Design review of a minibinder against a Chlamydiota protein-tyrosine-phosphatase

The target is a protein-tyrosine-phosphatase from Chlamydiota.

Target sequence: MKTVRVMFVCMGNICRSPAAEGILKHLAQNESLSLHVESCGVGDWHVGQAPDRRIQEASKARGIVLTSRAQQFQKDFFDHFDYILVADKEVLKFLYQYARTPEYKAKIALMTEFSSLYKGQDVPDPYYQPGGAFELVLDMLEESCEGLLNHIRNKEGVT

Starting binder sequence: SRRRREREEARRRMRDLLKNPEKYTEEEKKRIYREYREDQLRAFKENGMNVTLPSFEEFLAML

This is the structural model for those sequences.
Amino acid sequence: MKTVRVMFVCMGNICRSPAAEGILKHLAQNESLSLHVESCGVGDWHVGQAPDRRIQEASKARGIVLTSRAQQFQKDFFDHFDYILVADKEVLKFLYQYARTPEYKAKIALMTEFSSLYKGQDVPDPYYQPGGAFELVLDMLEESCEGLLNHIRNKEGVT
Amino acid sequence: SRRRREREEARRRMRDLLKNPEKYTEEEKKRIYREYREDQLRAFKENGMNVTLPSFEEFLAML
Repeated sequence: MKTVRVMFVCMGNICRSPAAEGILKHLAQNESLSLHVESCGVGDWHVGQAPDRRIQEASKARGIVLTSRAQQFQKDFFDHFDYILVADKEVLKFLYQYARTPEYKAKIALMTEFSSLYKGQDVPDPYYQPGGAFELVLDMLEESCEGLLNHIRNKEGVT
Repeated sequence: SRRRREREEARRRMRDLLKNPEKYTEEEKKRIYREYREDQLRAFKENGMNVTLPSFEEFLAML
């Protein structure tokens, strides 16, 4: 069985993309799928840092432990990942400038692309928002990662 | 808290509806979805964030 490789991308890699990484890893624990999941940021401001404590606490309350350390997006990720899933249209536009081929562009989609409820919408940045924002971001990301896992299962299960 | 537990319960029912739509009558689907949609729209607005969600008819068409 081929390992499917997923990269989640937001601006800073301390809130949205670490949460998406942790959620997908958590959901996949009971699957027979072989997944490799990472996250990264467009910026380098937080490289080496653990996820924001607020998203860590909200995730832990759902049984999800976030283990990432912030890293910056590198263009060779287009060669090493099957899915490059971005938090919002700002990040999407940024990565399209690096994706110089149709093959690379085809790997990029919003994190919400596979969500029945949120498809096509940005995952809002909770960083400057009240604590309730972190719960709502997790709601969006859980539903989005459920949809992604179903998509991968159906696509890879045929091959 | 009570509000947090209610939100978690609504979210759980919504996830089950999405996974197992055949378990529910149309009236049950409408009630489950309406509760979820109204709660999510209110909660995002209260936290300075915007979201849109499908109408019930659009939601049914996706099932």

None of these binders has been made or assayed, so every structure and binding effect is a prediction.

1. The swap D39Y, in the binder's second helix, outperforms the starting design in silico and becomes the parent sequence. Neither the aspartate nor the tyrosine keeps a steady contact with the target, and elsewhere binder K19 loses its salt bridge to target E146. The contacts do not explain the gain.

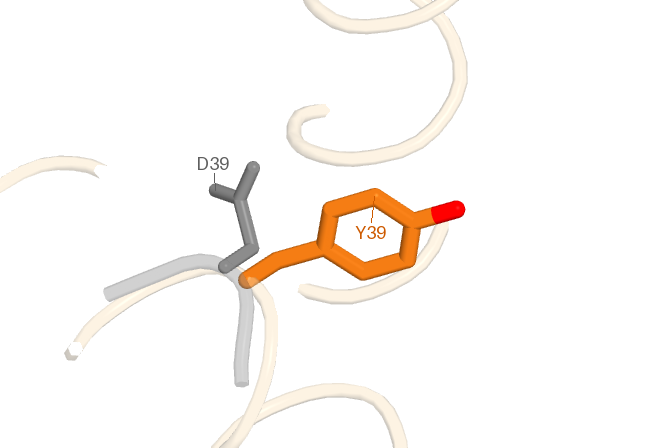
D39Y, with no target residue near enough to draw; close-ups show the old side chain in gray, the new one in orange and any target residues in blue. Only one of the repeated predictions is pictured each time, with dashes for its possible hydrogen bonds; the text goes by what most predictions agree on, which may be fewer bonds.

2. R7K, R11K and N47Q together are strongly disfavored by the calculation. Binder R7 forms a salt bridge with target D139 that K7 lacks, and K11 keeps the bridge to D139 but loses the one to target E142. Binder Q47 preserves the asparagine's packing and its hydrogen bond to the backbone of target A133. The lysines are the likelier cause, since an amine spans neighboring carboxylates less readily than arginine's broad guanidinium group, but this variant does not separate the swaps.

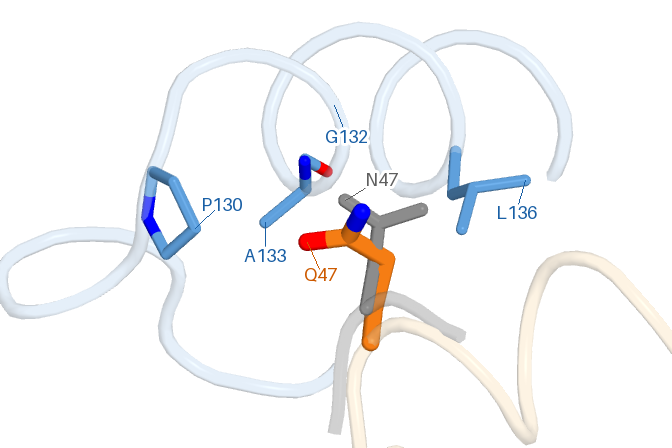
The binder's N47Q swap beside target P130, G132, A133 and L136.

3. A variant carrying M14R, A43I and T52Y underperforms by a wide margin in silico. In the parent sequence, M14 rests on target L117, A43 sits against target L136, and T52 hydrogen-bonds to target Q121. The variant cannot be placed reliably on the target, so its contacts are unknown. A charge beside a leucine, or extra bulk at either of the other sites, could be responsible.

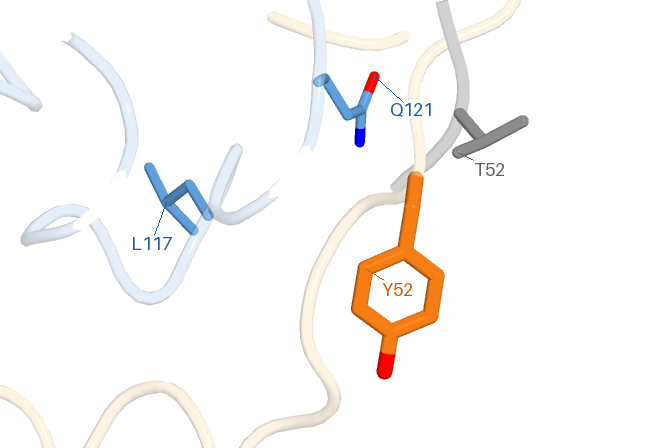
T52Y on the binder, with target L117 and Q121.

4. L18Y, in the first helix, is disfavored by the calculation. Binder L18 only grazes target S116, L117 and E143, whereas the tyrosine makes a hydrogen bond to S116. The new bond brings no net benefit, perhaps because a rigid aromatic ring fits this spot poorly, or because the hydroxyl merely trades water for another partner.

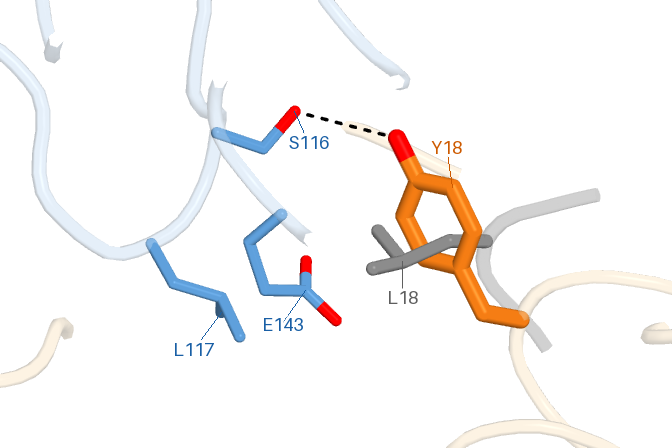
Binder swap L18Y near target S116, L117 and E143.

5. The calculation favors L18M with F56L, and both swaps enter the parent sequence. Binder M18 packs against target L117, which the leucine only brushed, while position 56, in the binder's third helix, has no lasting target contact before or after. Methionine's longer, flexible, nonpolar chain may reach L117 more easily, although an indirect contribution from F56L cannot be excluded.

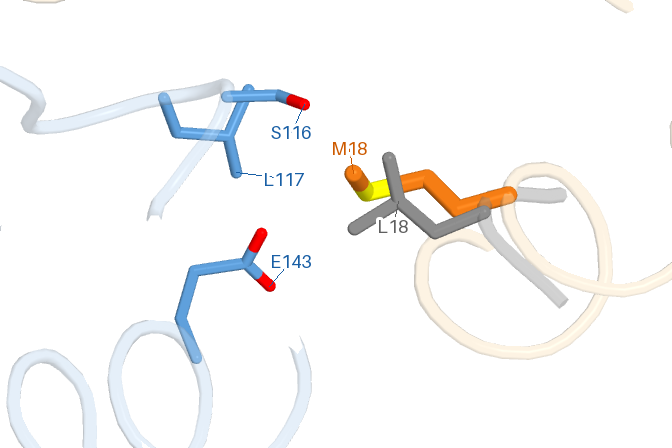
Binder swap L18M near target S116, L117 and E143.

6. With Y36L, the design performs about level with the parent sequence in silico, and the tyrosine stays. Binder Y36 lies against target L117 and hydrogen-bonds to target Y118; the leucine has only a glancing contact with L117. Binder M14 and M18 also come away from L117, while binder V51 gains packing against target Y118 and P124. The gains in the loop may offset the losses along the helices.

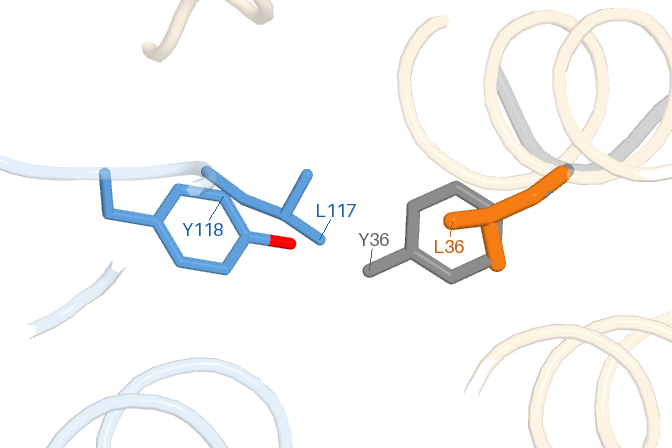
Y36L on the binder, alongside target L117 and Y118.

7. N20H is neither favored nor disfavored by the calculation and is not carried forward. The position lies in the loop after the binder's first helix, where neither asparagine nor histidine engages the target steadily, which is consistent with the neutral result.

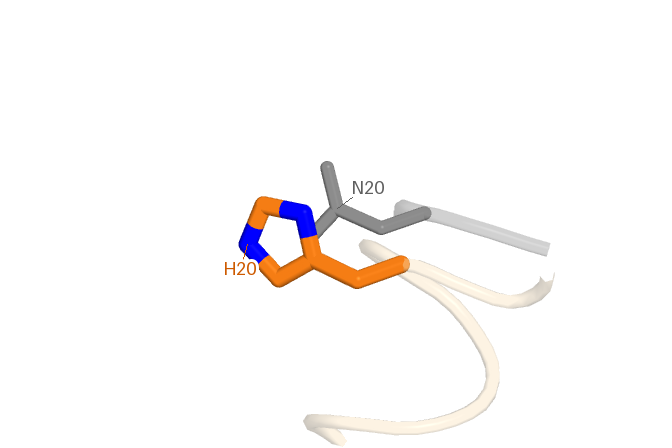
The binder's N20H swap, with no target residue close enough to be shown.

8. N47F makes little difference in silico, so the parent sequence stands. Binder N47, at the end of the second helix, packs against target G132, A133 and L136 and hydrogen-bonds to the A133 backbone. Phenylalanine gives up that bond but keeps the packing, reaches target P130 and bonds through its own backbone to target Q129. Nearby, binder V51 gains contact with target Y118 and P124 as binder M49 leaves L136. This looks like an even trade.

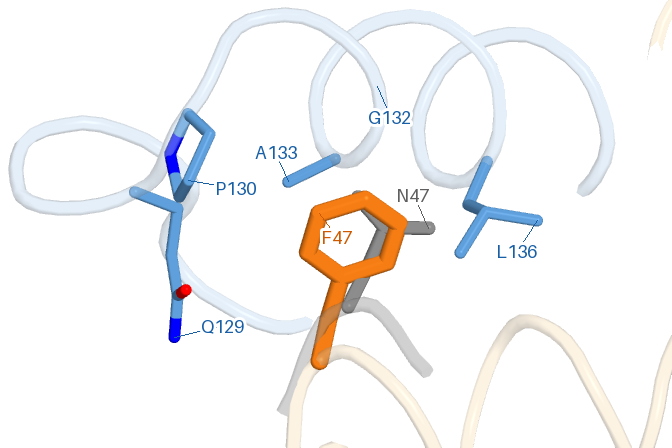
Binder swap N47F among target Q129, P130, G132, A133 and L136.

9. The combination of E8I, R34E and M49L outperforms the parent sequence in silico and replaces it. Binder L49 covers the same target residues as the methionine: P124, A133 and L136. Binder I8 just brushes target E135, and position 34 has no steady contact in either form. Elsewhere, binder R4 and R7 gain salt bridges to E135 and binder R11 gains one to target E143, while binder Q40 loses its hydrogen bond to target Y118. Removing the negative charge of E8 may help the first helix engage this acidic surface, but no swap can be credited individually.

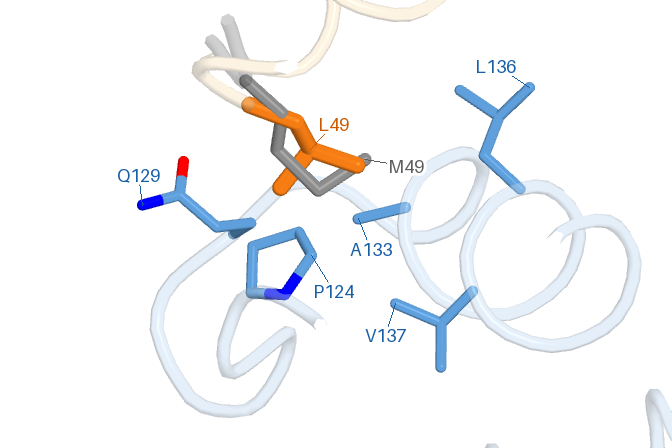
M49L on the binder, with target P124, Q129, A133, L136 and V137.

10. The calculation heavily disfavors R4H, N47L and V51F as a set. Binder H4 touches target E135 without the arginine's salt bridge, and binder L47 contacts target P130 and A133 without the asparagine's hydrogen bond. Binder F51 keeps target P124 and M140 but exchanges Y118 for Q121 and D122. Although binder Q40 regains its bond to Y118, binder R7 loses its bridge to E135, and binder R11 loses those to target E142 and E143. The thinner charge network is a plausible cause, though the blame cannot be divided among the swaps.

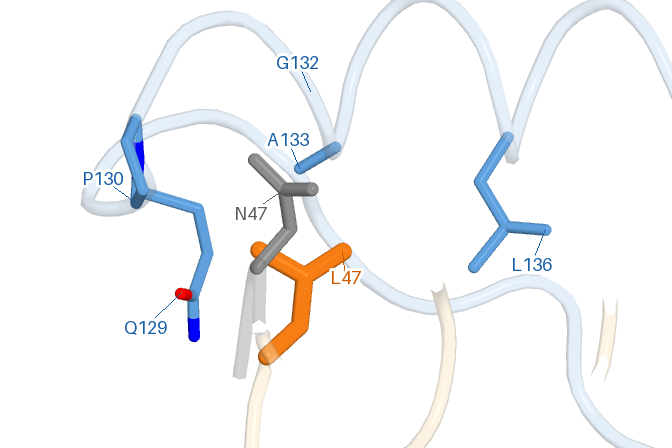
Binder swap N47L among target Q129, P130, G132, A133 and L136.

11. Pairing A43L with L53R gives a variant that underperforms severely in silico. In the parent sequence, A43 meets target L136 and L53 leans on target Y118. No dependable bound arrangement emerges for the variant. Leucine may crowd a space suited to alanine, or arginine may spoil a nonpolar contact, but both ideas rest on the old contacts alone.

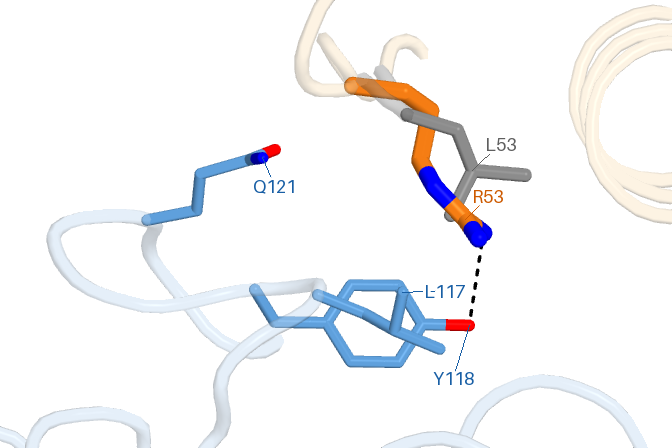
L53R on the binder, beside target L117, Y118 and Q121.

12. M18F, K19L and P54A, made together, are sharply disfavored by the calculation. Beforehand, binder M18 and P54 both lie against target L117, and binder K19 only skims target E146. Afterward, the modelled complex is too uncertain for contacts to be read. An aromatic ring at position 18 may fit poorly, as suggested for L18Y, but losing the lysine's charge or the proline's hold on the loop shape could also matter.

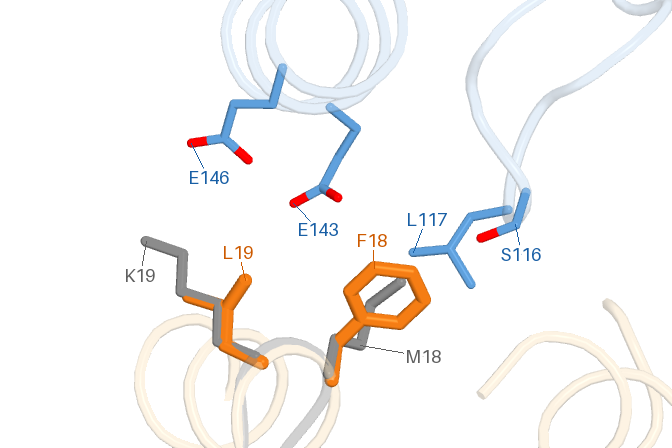
M18F and K19L, with the variant overlaid on the pose of the parent sequence, near target S116, L117, E143 and E146.

13. On its own, R11K underperforms in silico. Binder R11 forms salt bridges with target D139, E142 and E143, whereas lysine retains only D139; both sit near the like charge of target R62. Binder R4 and R7 also lose their bridges to target E135, and binder R15 loses its bridge to E143. Because the charge is unchanged, the result suggests that arginine's reach and its several hydrogen-bond donors are what suit this cluster of acids.

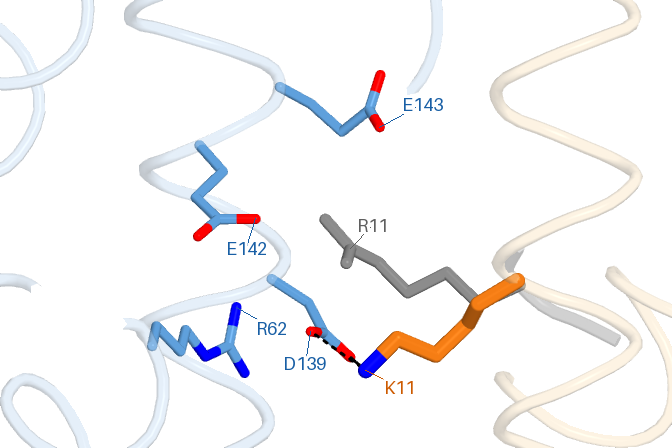
The binder's R11K swap facing target R62, D139, E142 and E143.

14. R11Y with G48S is disfavored by the calculation. Binder Y11 still lies against target D139 and hydrogen-bonds to target E142, but the arginine's salt bridges are gone. Binder S48, like the glycine, hardly reaches target Q129. Binder K19 gains a bridge to target E146, and binder M18 slips off target L117. Removing the repulsion from target R62 apparently does not repay the lost ion pairs, though replacing a loop glycine may carry its own cost.

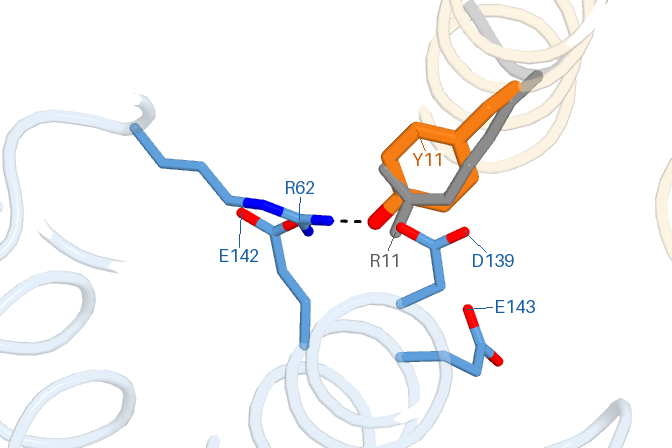
The binder's R11Y swap facing target R62, D139, E142 and E143.

15. The M14A variant roughly ties with the parent sequence in silico and is not adopted. Alanine is too short to keep the methionine's contact with target L117, while binder K19 picks up a salt bridge to target E146. That bridge may compensate, or the other binder side chains around L117 may make M14 dispensable.

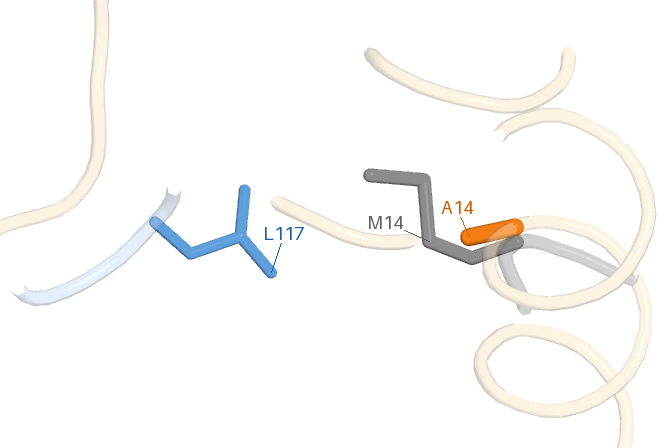
M14A on the binder, next to target L117.

16. Combining R11K and F44G makes the design underperform greatly in silico. Binder K11 again bridges only to target D139. Binder F44 packs against target Y118, L136 and M140, while glycine leaves just a faint contact with L136. Binder V51 gains contact with L136 as A43 loses it, binder Q40 bonds to Y118, and binder R7 and R15 lose bridges to target E135 and E143, respectively. The drop exceeds that for R11K alone, which points to an added cost from F44G, probably through lost nonpolar packing or a less stable helix.

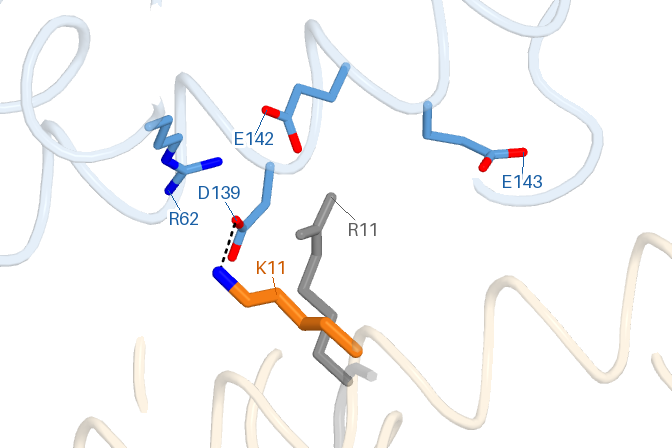
Binder swap R11K, shown with target R62, D139, E142 and E143.

17. The single swap Q40V is strongly disfavored by the calculation. In the parent sequence, Q40 reaches from the second helix to hydrogen-bond with target D139; valine cannot make that bond and only grazes target Y118. Binder R4 loses its bridge to target E135, binder R11 and R15 lose theirs to target E143, and binder R7 ends up near the like charge of target R62. Binder L49 does add a contact with target Q129. A long polar side chain at position 40 seems to help seat the binder against the acidic surface.

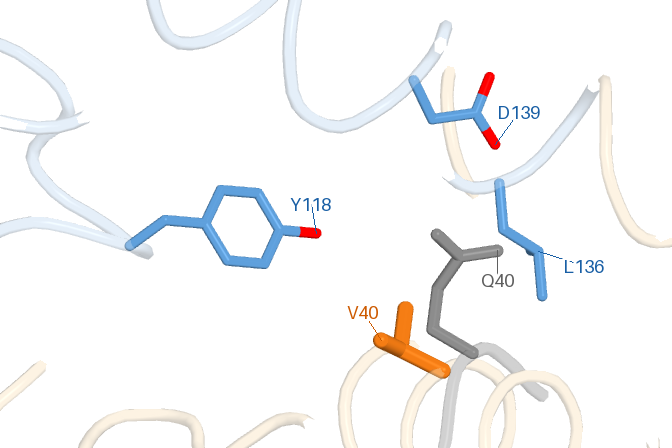
Q40V on the binder, with target Y118, L136 and D139.

18. The calculation shows no real preference between the parent sequence and a variant with R3E, R15K and F59V, so these swaps are not kept. Binder position 3 has no steady target contact either way. Binder R15 bridges to target E143 and E146, and lysine pairs with E142 and E146 instead. Binder V59 keeps little of the phenylalanine's contact with target L117; binder M14 also leaves L117, and binder R11 loses E143. In this combination, position 15 appears to accept lysine, perhaps because it still finds acidic partners.

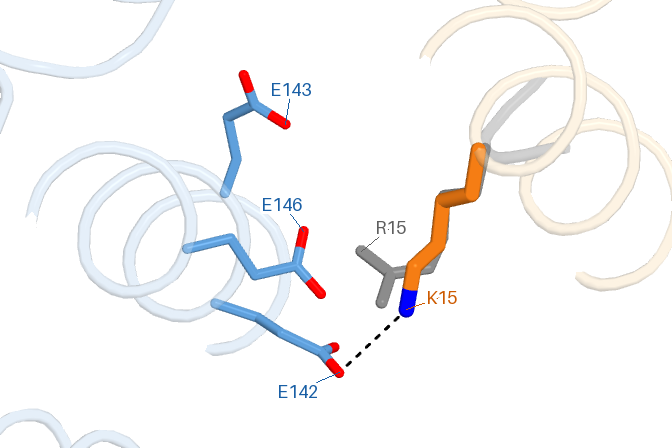
Binder swap R15K opposite target E142, E143 and E146.

19. F44M underperforms in silico by a large margin. Methionine keeps contact with target L136 but loses target Y118 and M140, which the phenylalanine also covers. Binder A43 comes off L136, and binder R7 and R15 lose their bridges to target E135 and E143, respectively, though R7 still touches E135. Binder Q40 gains a bond to Y118 and packing against target D139. Nonpolar character alone seems insufficient here: the broad, rigid ring probably fills the site as a flexible chain cannot.

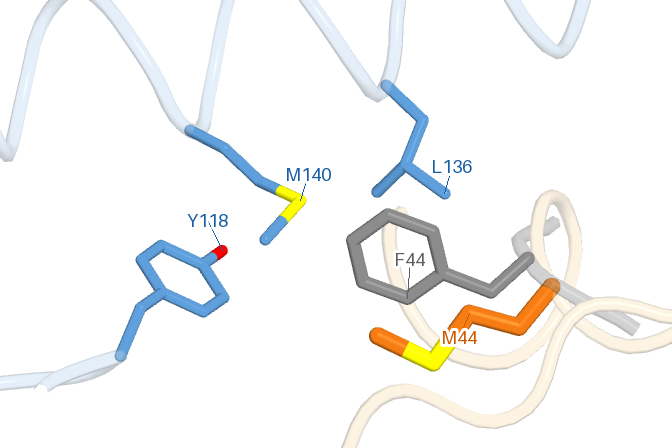
F44M on the binder, with target Y118, L136 and M140.

The best design overall is variant 9, which carries E8I, L18M, R34E, D39Y, M49L and F56L. It far outperforms the starting design in silico, and its interface is predicted with confidence.

Final binder sequence: SRRRRERIEARRRMRDLMKNPEKYTEEEKKRIYEEYREYQLRAFKENGLNVTLPSLEEFLAML

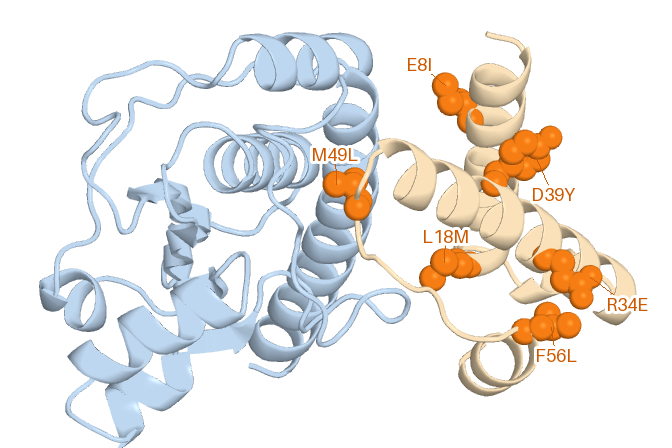
The whole final complex, with the target in pale blue, the binder in pale orange and the side chains that differ from the start as orange spheres.

The predictions favor a binder that meets the target's acidic helix with positive charge and covers the adjoining nonpolar surface. Binder R4, R7, R11 and R15 pair with the stripe formed by target E135, D139, E142, E143 and E146. Arginine is specifically preferred at position 11, while lysine appears tolerable at 15. On the binder's second helix, single swaps give the clearest support to phenylalanine at 44, spanning target Y118, L136 and M140, and to glutamine at 40, bonding with D139.

Around that core, the favored design has a small A43 against target L136, and nonpolar L49, V51 and L53 over the patch that includes target Y118 and P124. Binder N47 and T52 hydrogen-bond to target A133 and Q121, respectively, although phenylalanine does about as well at 47. Target L117 is surrounded by binder M14, M18, Y36, P54 and F59. This region seems more forgiving, since smaller nonpolar residues at 14, 36 or 59, in separate variants, leave predicted binding about the same.

The predictions argue against replacing binder R11, shortening Q40 to valine, removing the ring of F44 or placing tyrosine at 18. Less certainly, because these swaps appear only in combinations, they also discourage bulkier residues at binder position 43 and arginine at the nonpolar positions 14 and 53.